# Fitting an antibody Fv to the helical face of a DUF2007 protein

This site on a DUF2007 domain-containing protein mixes exposed hydrophobic side chains with charges of both signs and the backbone groups at the end of a helix. A binder has to cover the greasy surface without stranding the polar groups away from water.

Target sequence: MNEKEKETVRVYTGPAMIVKGLVARLNEIGISPVERNDNESSIQAGFTAGVPGQIMLYVRQDEMVKAKPVIDEYLEQIGE

Starting Fv: VH: QVQLVQSGAEVKKPGSSVKVSCKASGYTFSSYIMHWVRQAPGQGLEWMGWIQALLGLTQYNEKFKGRVTITADKSTSTAYMELSSLRSEDTAVYYCARKERRTRYWGQGTTVTVSS VL: DIQMTQSPSSLSASVGDRVTITCKASQNIFDYFAWYQQKPGKAPKSLISSATRLASGVPSRFSGSGSGTDFTLTISSLQPEDFATYFCQQSKNGLLTFGQGTKVEIK

Structure prediction before any mutation:
Amino acid sequence: MNEKEKETVRVYTGPAMIVKGLVARLNEIGISPVERNDNESSIQAGFTAGVPGQIMLYVRQDEMVKAKPVIDEYLEQIGE
Amino acid sequence: QVQLVQSGAEVKKPGSSVKVSCKASGYTFSSYIMHWVRQAPGQGLEWMGWIQALLGLTQYNEKFKGRVTITADKSTSTAYMELSSLRSEDTAVYYCARKERRTRYWGQGTTVTVSS
Amino acid sequence: DIQMTQSPSSLSASVGDRVTITCKASQNIFDYFAWYQQKPGKAPKSLISSATRLASGVPSRFSGSGSGTDFTLTISSLQPEDFATYFCQQSKNGLLTFGQGTKVEIK
């Protein structure tokens, strides 16, 4: 029951504007990451004050070797 | 070699607008984020915003929202910062900057003087 | 908004002195933090990124420490070329804020 290479791994959580730029950069190297809206989870729970503007970004485990350098470079450009 | 060359100094009247250019060379312009930072005489650094040229994505310092517009022209590898409704407090040196490999590269600065 | 407060605003020191400058963030910024040096009439120059990592060509007498809210720049033995103004900068969530600066002057 081991599909580890197909499992998704969260690689970033942050503002939609940064996520949108990361998705575009990953698409350039053939990676289609998955986005999850943290605010939608909070709203659906109906109880927790939301963490506004947070988007979680996931790639497959077997994409990490290619994806990680691209993510790190983009975040460095922003200021990190 | 990365170079950021900015447009020349400007003298402006209150209420007008200024548009500063920053022409980039030595890298793939659309692949990088360009920041704009200003510094009033004798004062500290103040971040204005950034643009990601690939998609035209921008973020602004809330202080300037409504007065600042940052754009990019990929065909000329040039970023622009336009500040409207100028006041004397907007007198400053305006810099473009980008970061690569833990080093931020800066343009030479553009002096904007706002006086009556 | 995340505010960055530098201390001190200025200091006087002699060549060879150990100099410490601090910066405090108004909330947790993890290590999304940098130090810059600026000399009069020049654009700022990178010193340290990610709180502790020296930029290319920066002498080893410069070091950075801290994480979260409290950050420190140390110059272990001040040199004549180190008389300048130093700025901290946070970049959490892609929104940048600079500290007000610390001017290091010759005593």

Structures and binding changes alike come from a computational model of each variant, not from measurement. Numbering is sequential along each chain. Binder residues carry a VH or VL label, and unlabelled residues belong to the target.

At the start, VH Ile33 lies against Tyr74, Gln77 and Ile78, while VH Trp50 covers Ile18 and Ile78. VH His35 hydrogen-bonds to the backbone of Gln77 and Ile78, and VL meets Pro15 and the tail residues Gly79 and Glu80. Each round mutates the incumbent, the best design so far, and is judged against it.

## The polar contacts at Arg25, Tyr74 and the tail

Round 1 is VH Q52D, and for this variant the predicted strength of binding grows greatly. The glutamine in CDR-H2 simply rests against Tyr74. Aspartate hydrogen-bonds to that tyrosine and forms a salt bridge with Arg25, so one short carboxylate serves both neighbours, which probably explains the gain. VH Trp50 and VH Gln59 also reach Met17, and VH Leu54 meets Arg25, although VH Ser31 loses its backbone hydrogen bond to that arginine. This variant becomes the incumbent.

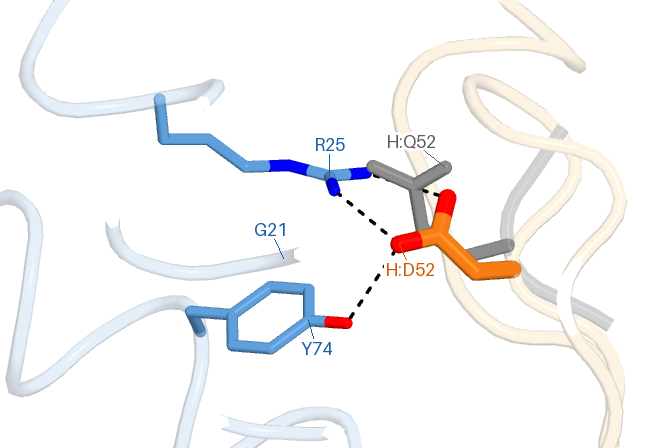
VH Q52D beside Gly21, Arg25 and Tyr74, with the old side chain gray, the new one orange and target residues blue. Throughout, dashed lines are the polar contacts of just the one model drawn; only those that persist from model to model count as bonds in the text.

Round 2, VH K99R, is flagged as a possible no-op for predicted affinity. The CDR-H3 lysine lies along Glu76 and Gln77. Arginine keeps Glu76, gives up Gln77 and forms a salt bridge with Glu80. An ion pair at the chain terminus may be too exposed to add much, and the lysine stays.

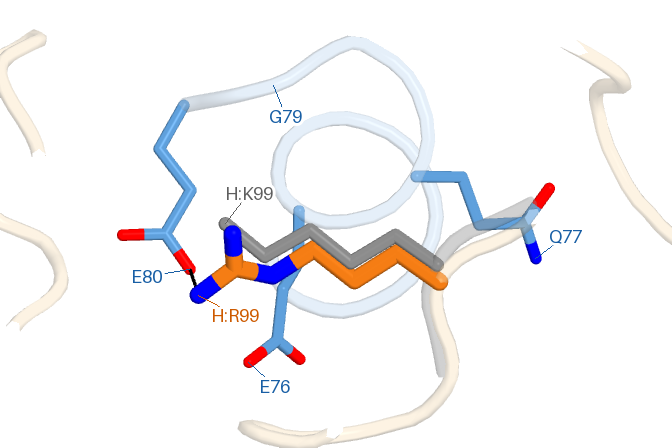
VH K99R with Glu76, Gln77, Gly79 and Glu80.

If the binder takes on VH D52N + VL Y32H, as in round 3, its engagement with the target is expected to be impaired. VH Asn52 keeps the hydrogen bond to Tyr74 but loses the Arg25 salt bridge. VL His32 touches Glu80 as the tyrosine does and adds a hydrogen bond to its backbone. The missing charge is the natural suspect, though the two mutations are not separated. Neither is kept.

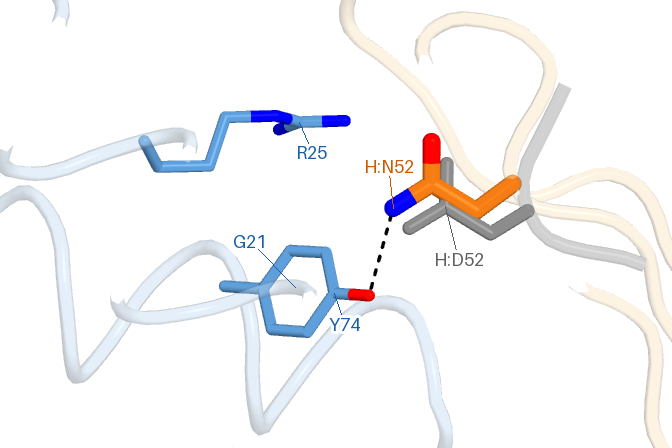
VH D52N with Gly21, Arg25 and Tyr74.

## The rim around Met17 and Glu76

When you put VH L57F into the binder in round 4, modelled affinity holds. Leucine and phenylalanine both sit against Met17 and Lys20, so the ring seems to find no useful extra surface. The incumbent stands.

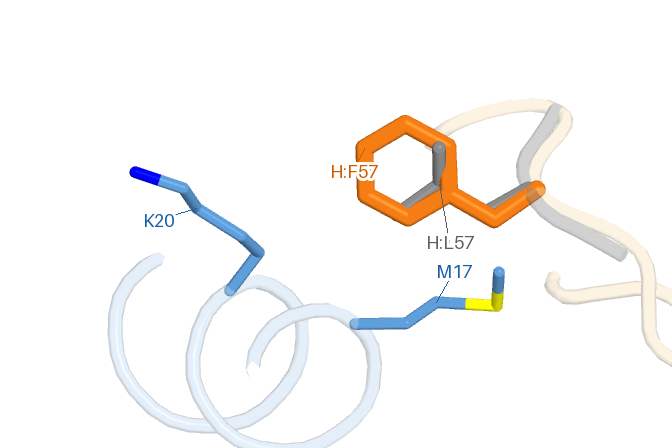
VH L57F with Met17 and Lys20.

Round 5's variant, VH T58D + VL K92R, is predicted to bind less strongly. Before and after, VH position 58 only grazes Met17 and VL position 92 only grazes Glu80, so their own contacts do not explain the drop. Nearby contacts shift, with VH Leu54 leaving Arg25 and VH Gln59 leaving Met17, which suggests an indirect effect. The pair is dropped.

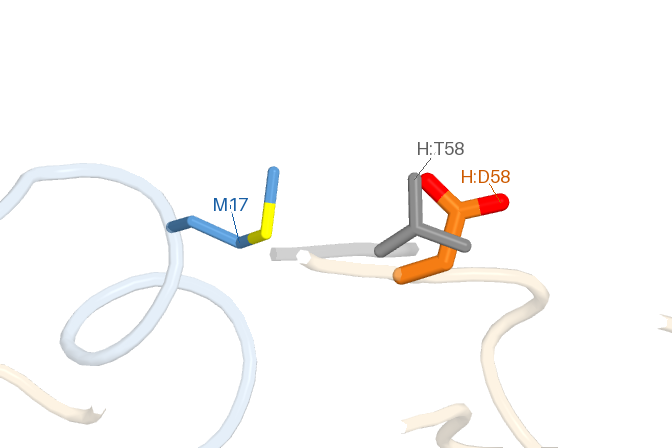
VH T58D next to Met17.

As far as computed binding goes, VH R101Y in round 6 is neutral. The arginine merely brushes Glu73 and Glu76, and tyrosine brushes only Glu76. A positive charge this loosely placed near the acids apparently contributes little. The incumbent is unchanged.

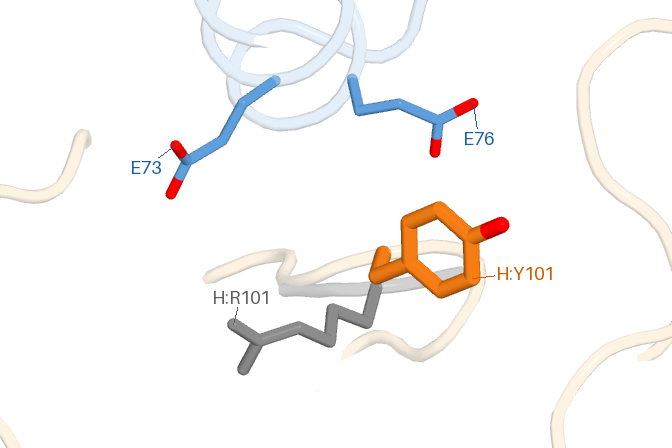
VH R101Y with Glu73 and Glu76.

## The helix face at Tyr74, Gln77 and Ile78

For round 7's VH I33S + D52Y, predicted binding strength shrinks sharply. The variant has no reliable modelled pose, so its new contacts are unknown. Serine removes the hydrophobic bulk that covers Tyr74, Gln77 and Ile78, while tyrosine puts a large neutral ring where Arg25 had a charge partner. Either could be costly, and both are discarded.

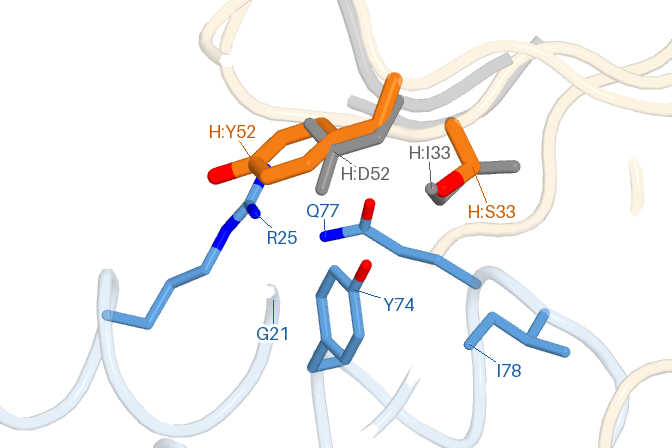
VH I33S + D52Y laid onto the incumbent's pose, with Gly21, Arg25, Tyr74, Gln77 and Ile78.

Round 8 brings VH Y32S + I33M, and the flag is for little or no change in predicted affinity. Methionine retains isoleucine's contacts with Tyr74, Gln77 and Ile78, including the backbone hydrogen bond to Gln77. VH Ser32 largely loses the tyrosine's contact with Gln77, but VH Arg98 now hydrogen-bonds to that residue, perhaps compensating. The pair is not carried forward.

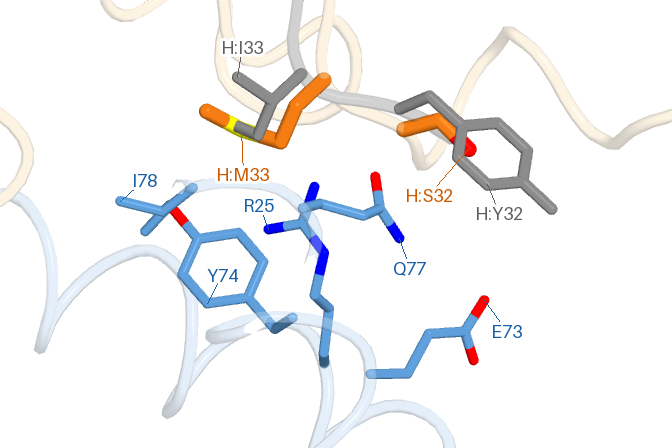
VH Y32S + I33M with Arg25, Glu73, Tyr74, Gln77 and Ile78.

## CDR-L3 and the patch around Ile18 and Ile78

If the binder takes on VL G94N in round 9, the model expects its engagement to be impaired. Glycine makes a backbone hydrogen bond to Glu80. Asparagine trades it for contact with Ile18 and Ile78, and neighbouring VL Asn93 loses both its Pro15 contact and its own backbone hydrogen bond to Glu80. The glycine stays.

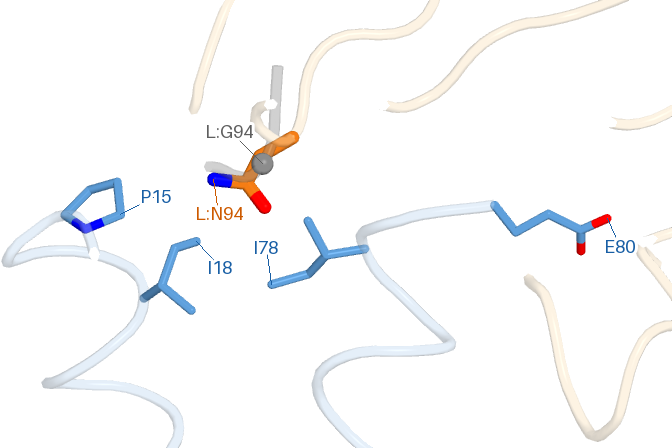
VL G94N with Pro15, Ile18, Ile78 and Glu80.

When you put in VL G94V for round 10, predicted affinity falls. Valine should suit Ile18 and Ile78 better than an amide, and it does touch them, yet the same contacts with Pro15 and Glu80 disappear. Since polar and hydrophobic replacements behave alike, the loop probably needs glycine's small size or backbone freedom to hold the tail. Valine is rejected too.

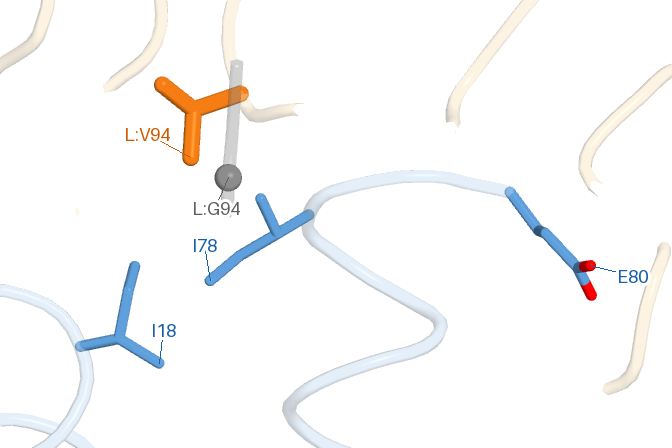
VL G94V with Ile18, Ile78 and Glu80.

In round 11, the VH W50E + VL N93D variant is predicted to bind far less strongly, and it cannot be placed with confidence. In the incumbent, VH Trp50 covers Met17, Ile18 and Ile78, while VL Asn93 engages Pro15 and Glu80. Glutamate would bring a charge to a hydrophobic patch, and aspartate would sit near the acidic tail. Both are plausible penalties, and neither mutation is kept.

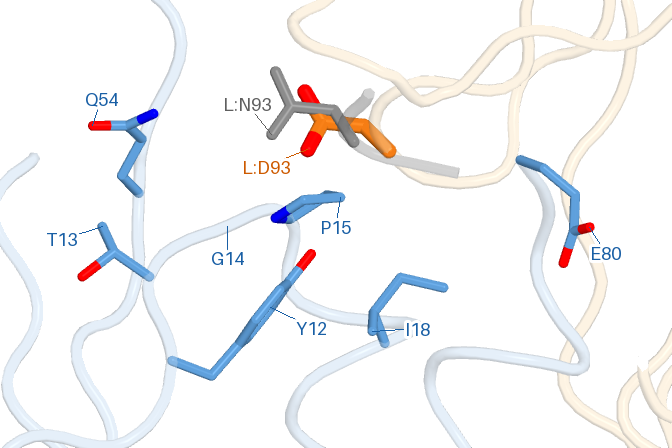
VL N93D with nearby target residues, including Pro15, Ile18 and Glu80.

As far as modelled binding goes, round 12's VH D52W + VL N93F is severely detrimental. Again no trustworthy pose emerges. Tryptophan cannot reproduce the aspartate's salt bridge to Arg25, and phenylalanine may crowd the loop beside Pro15 and Glu80. The blame cannot be divided, and the incumbent remains.

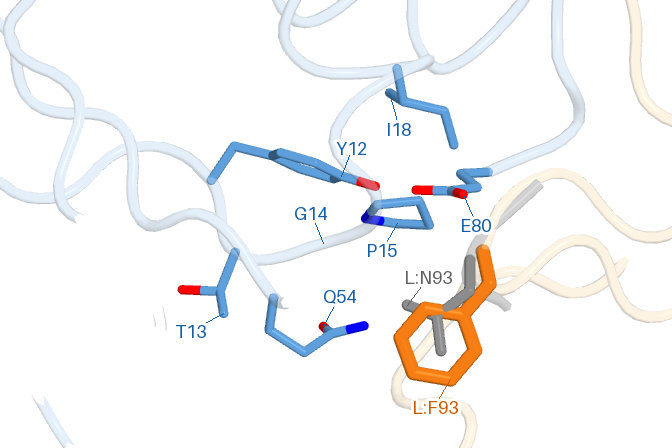
VL N93F laid onto the incumbent's pose, near Gly14, Pro15, Ile18 and Glu80.

For VL L96Y in round 13, computed binding strength shrinks by a large margin. Leucine hardly reaches Ile78, whereas tyrosine presses against it and hydrogen-bonds to the backbone of Ile78 and Gly79. However, VH His35 loses its hydrogen bond and packing with Ile78, and VL Ser91 loses its hydrogen bond to the Glu80 backbone. The ring appears to displace interactions worth more than those it adds, so leucine stays.

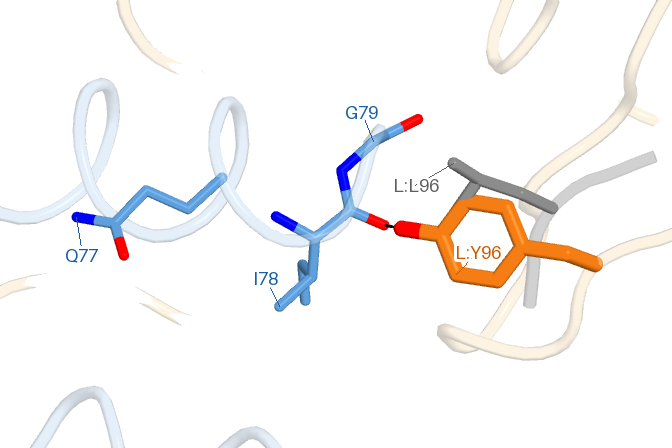
VL L96Y with Gln77, Ile78 and Gly79.

## CDR-H1 against Gln77

Round 14, VH I33A, is flagged for a large predicted affinity loss. Isoleucine spans Tyr74, Gln77 and Ile78 and makes a backbone hydrogen bond to Gln77. Alanine only skims Gln77 and Ile78, and that bond is gone. The side chain probably both fills space and seats the backbone against the helix. The mutation is discarded.

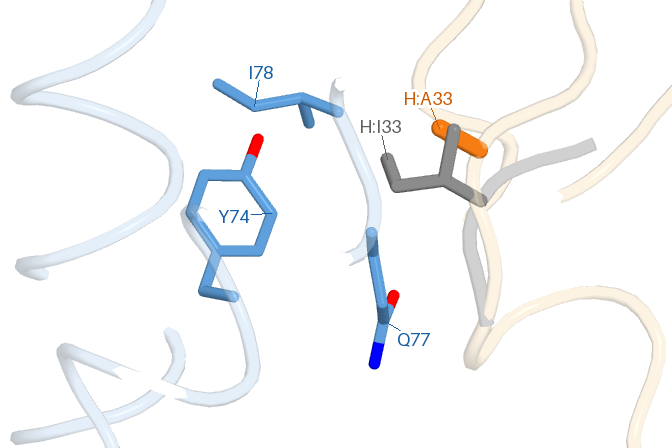
VH I33A with Tyr74, Gln77 and Ile78.

If the binder takes on VH Y32A + I33V in round 15, its engagement is predicted to be enhanced. Valine preserves isoleucine's contacts and backbone hydrogen bond. VH Ala32 mostly withdraws from Gln77, which gains a hydrogen bond from VH Arg98. VH Asp52 now also lies against Tyr74, and VH Ser31 regains its bond to Arg25, although VL Ser91 lets go of Glu80.

The VH Arg98 bond also appears in round 8 without a net gain, so it is unlikely to be the whole explanation. The two smaller side chains may together allow a closer fit. This variant becomes the incumbent.

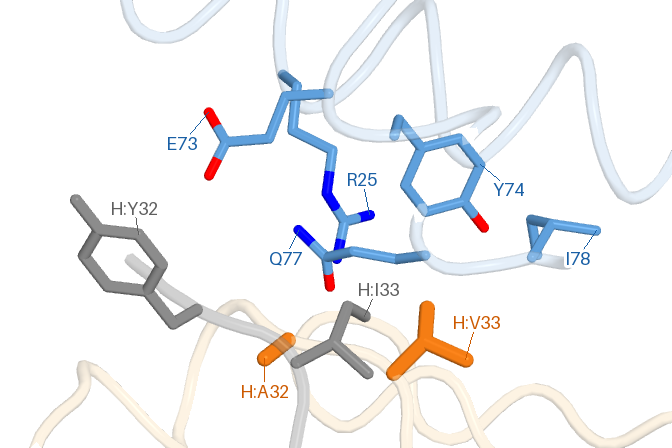
VH Y32A + I33V with Arg25, Glu73, Tyr74, Gln77 and Ile78.

## The interface as a whole

The best design overall carries VH Y32A + I33V + Q52D and is predicted to bind far better than the starting Fv, with a confidently modelled interface.

Final Fv: VH: QVQLVQSGAEVKKPGSSVKVSCKASGYTFSSAVMHWVRQAPGQGLEWMGWIDALLGLTQYNEKFKGRVTITADKSTSTAYMELSSLRSEDTAVYYCARKERRTRYWGQGTTVTVSS VL: DIQMTQSPSSLSASVGDRVTITCKASQNIFDYFAWYQQKPGKAPKSLISSATRLASGVPSRFSGSGSGTDFTLTISSLQPEDFATYFCQQSKNGLLTFGQGTKVEIK

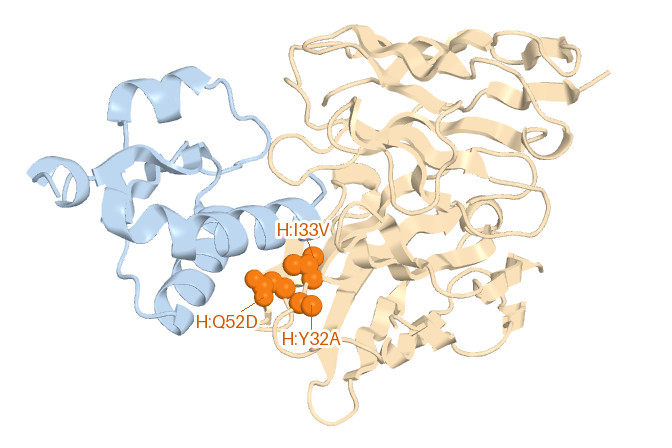
The final complex, with the target pale blue, the binder pale orange and the side chains changed from the start as orange spheres.

The predictions favor aspartate at VH 52, where it pairs with Arg25 and hydrogen-bonds to Tyr74. At VH 33 they favor a hydrophobic side chain large enough to span Tyr74, Gln77 and Ile78. Alanine is too small there, and the best combination tried is valine with alanine at VH 32. They also support keeping VH Trp50 over the hydrophobic patch, although that residue is never changed alone.

At the helix end and tail, the predictions favor leaving room for backbone hydrogen bonds, with VH His35 undisturbed, glycine at VL 94 and leucine rather than tyrosine at VL 96. The swaps tried at VH 57, 99 and 101 make little difference. The changes to avoid are removing the charge opposite Arg25, stripping the hydrophobic cover from Ile78, and adding CDR-L3 bulk that gains new contacts at the expense of existing hydrogen bonds.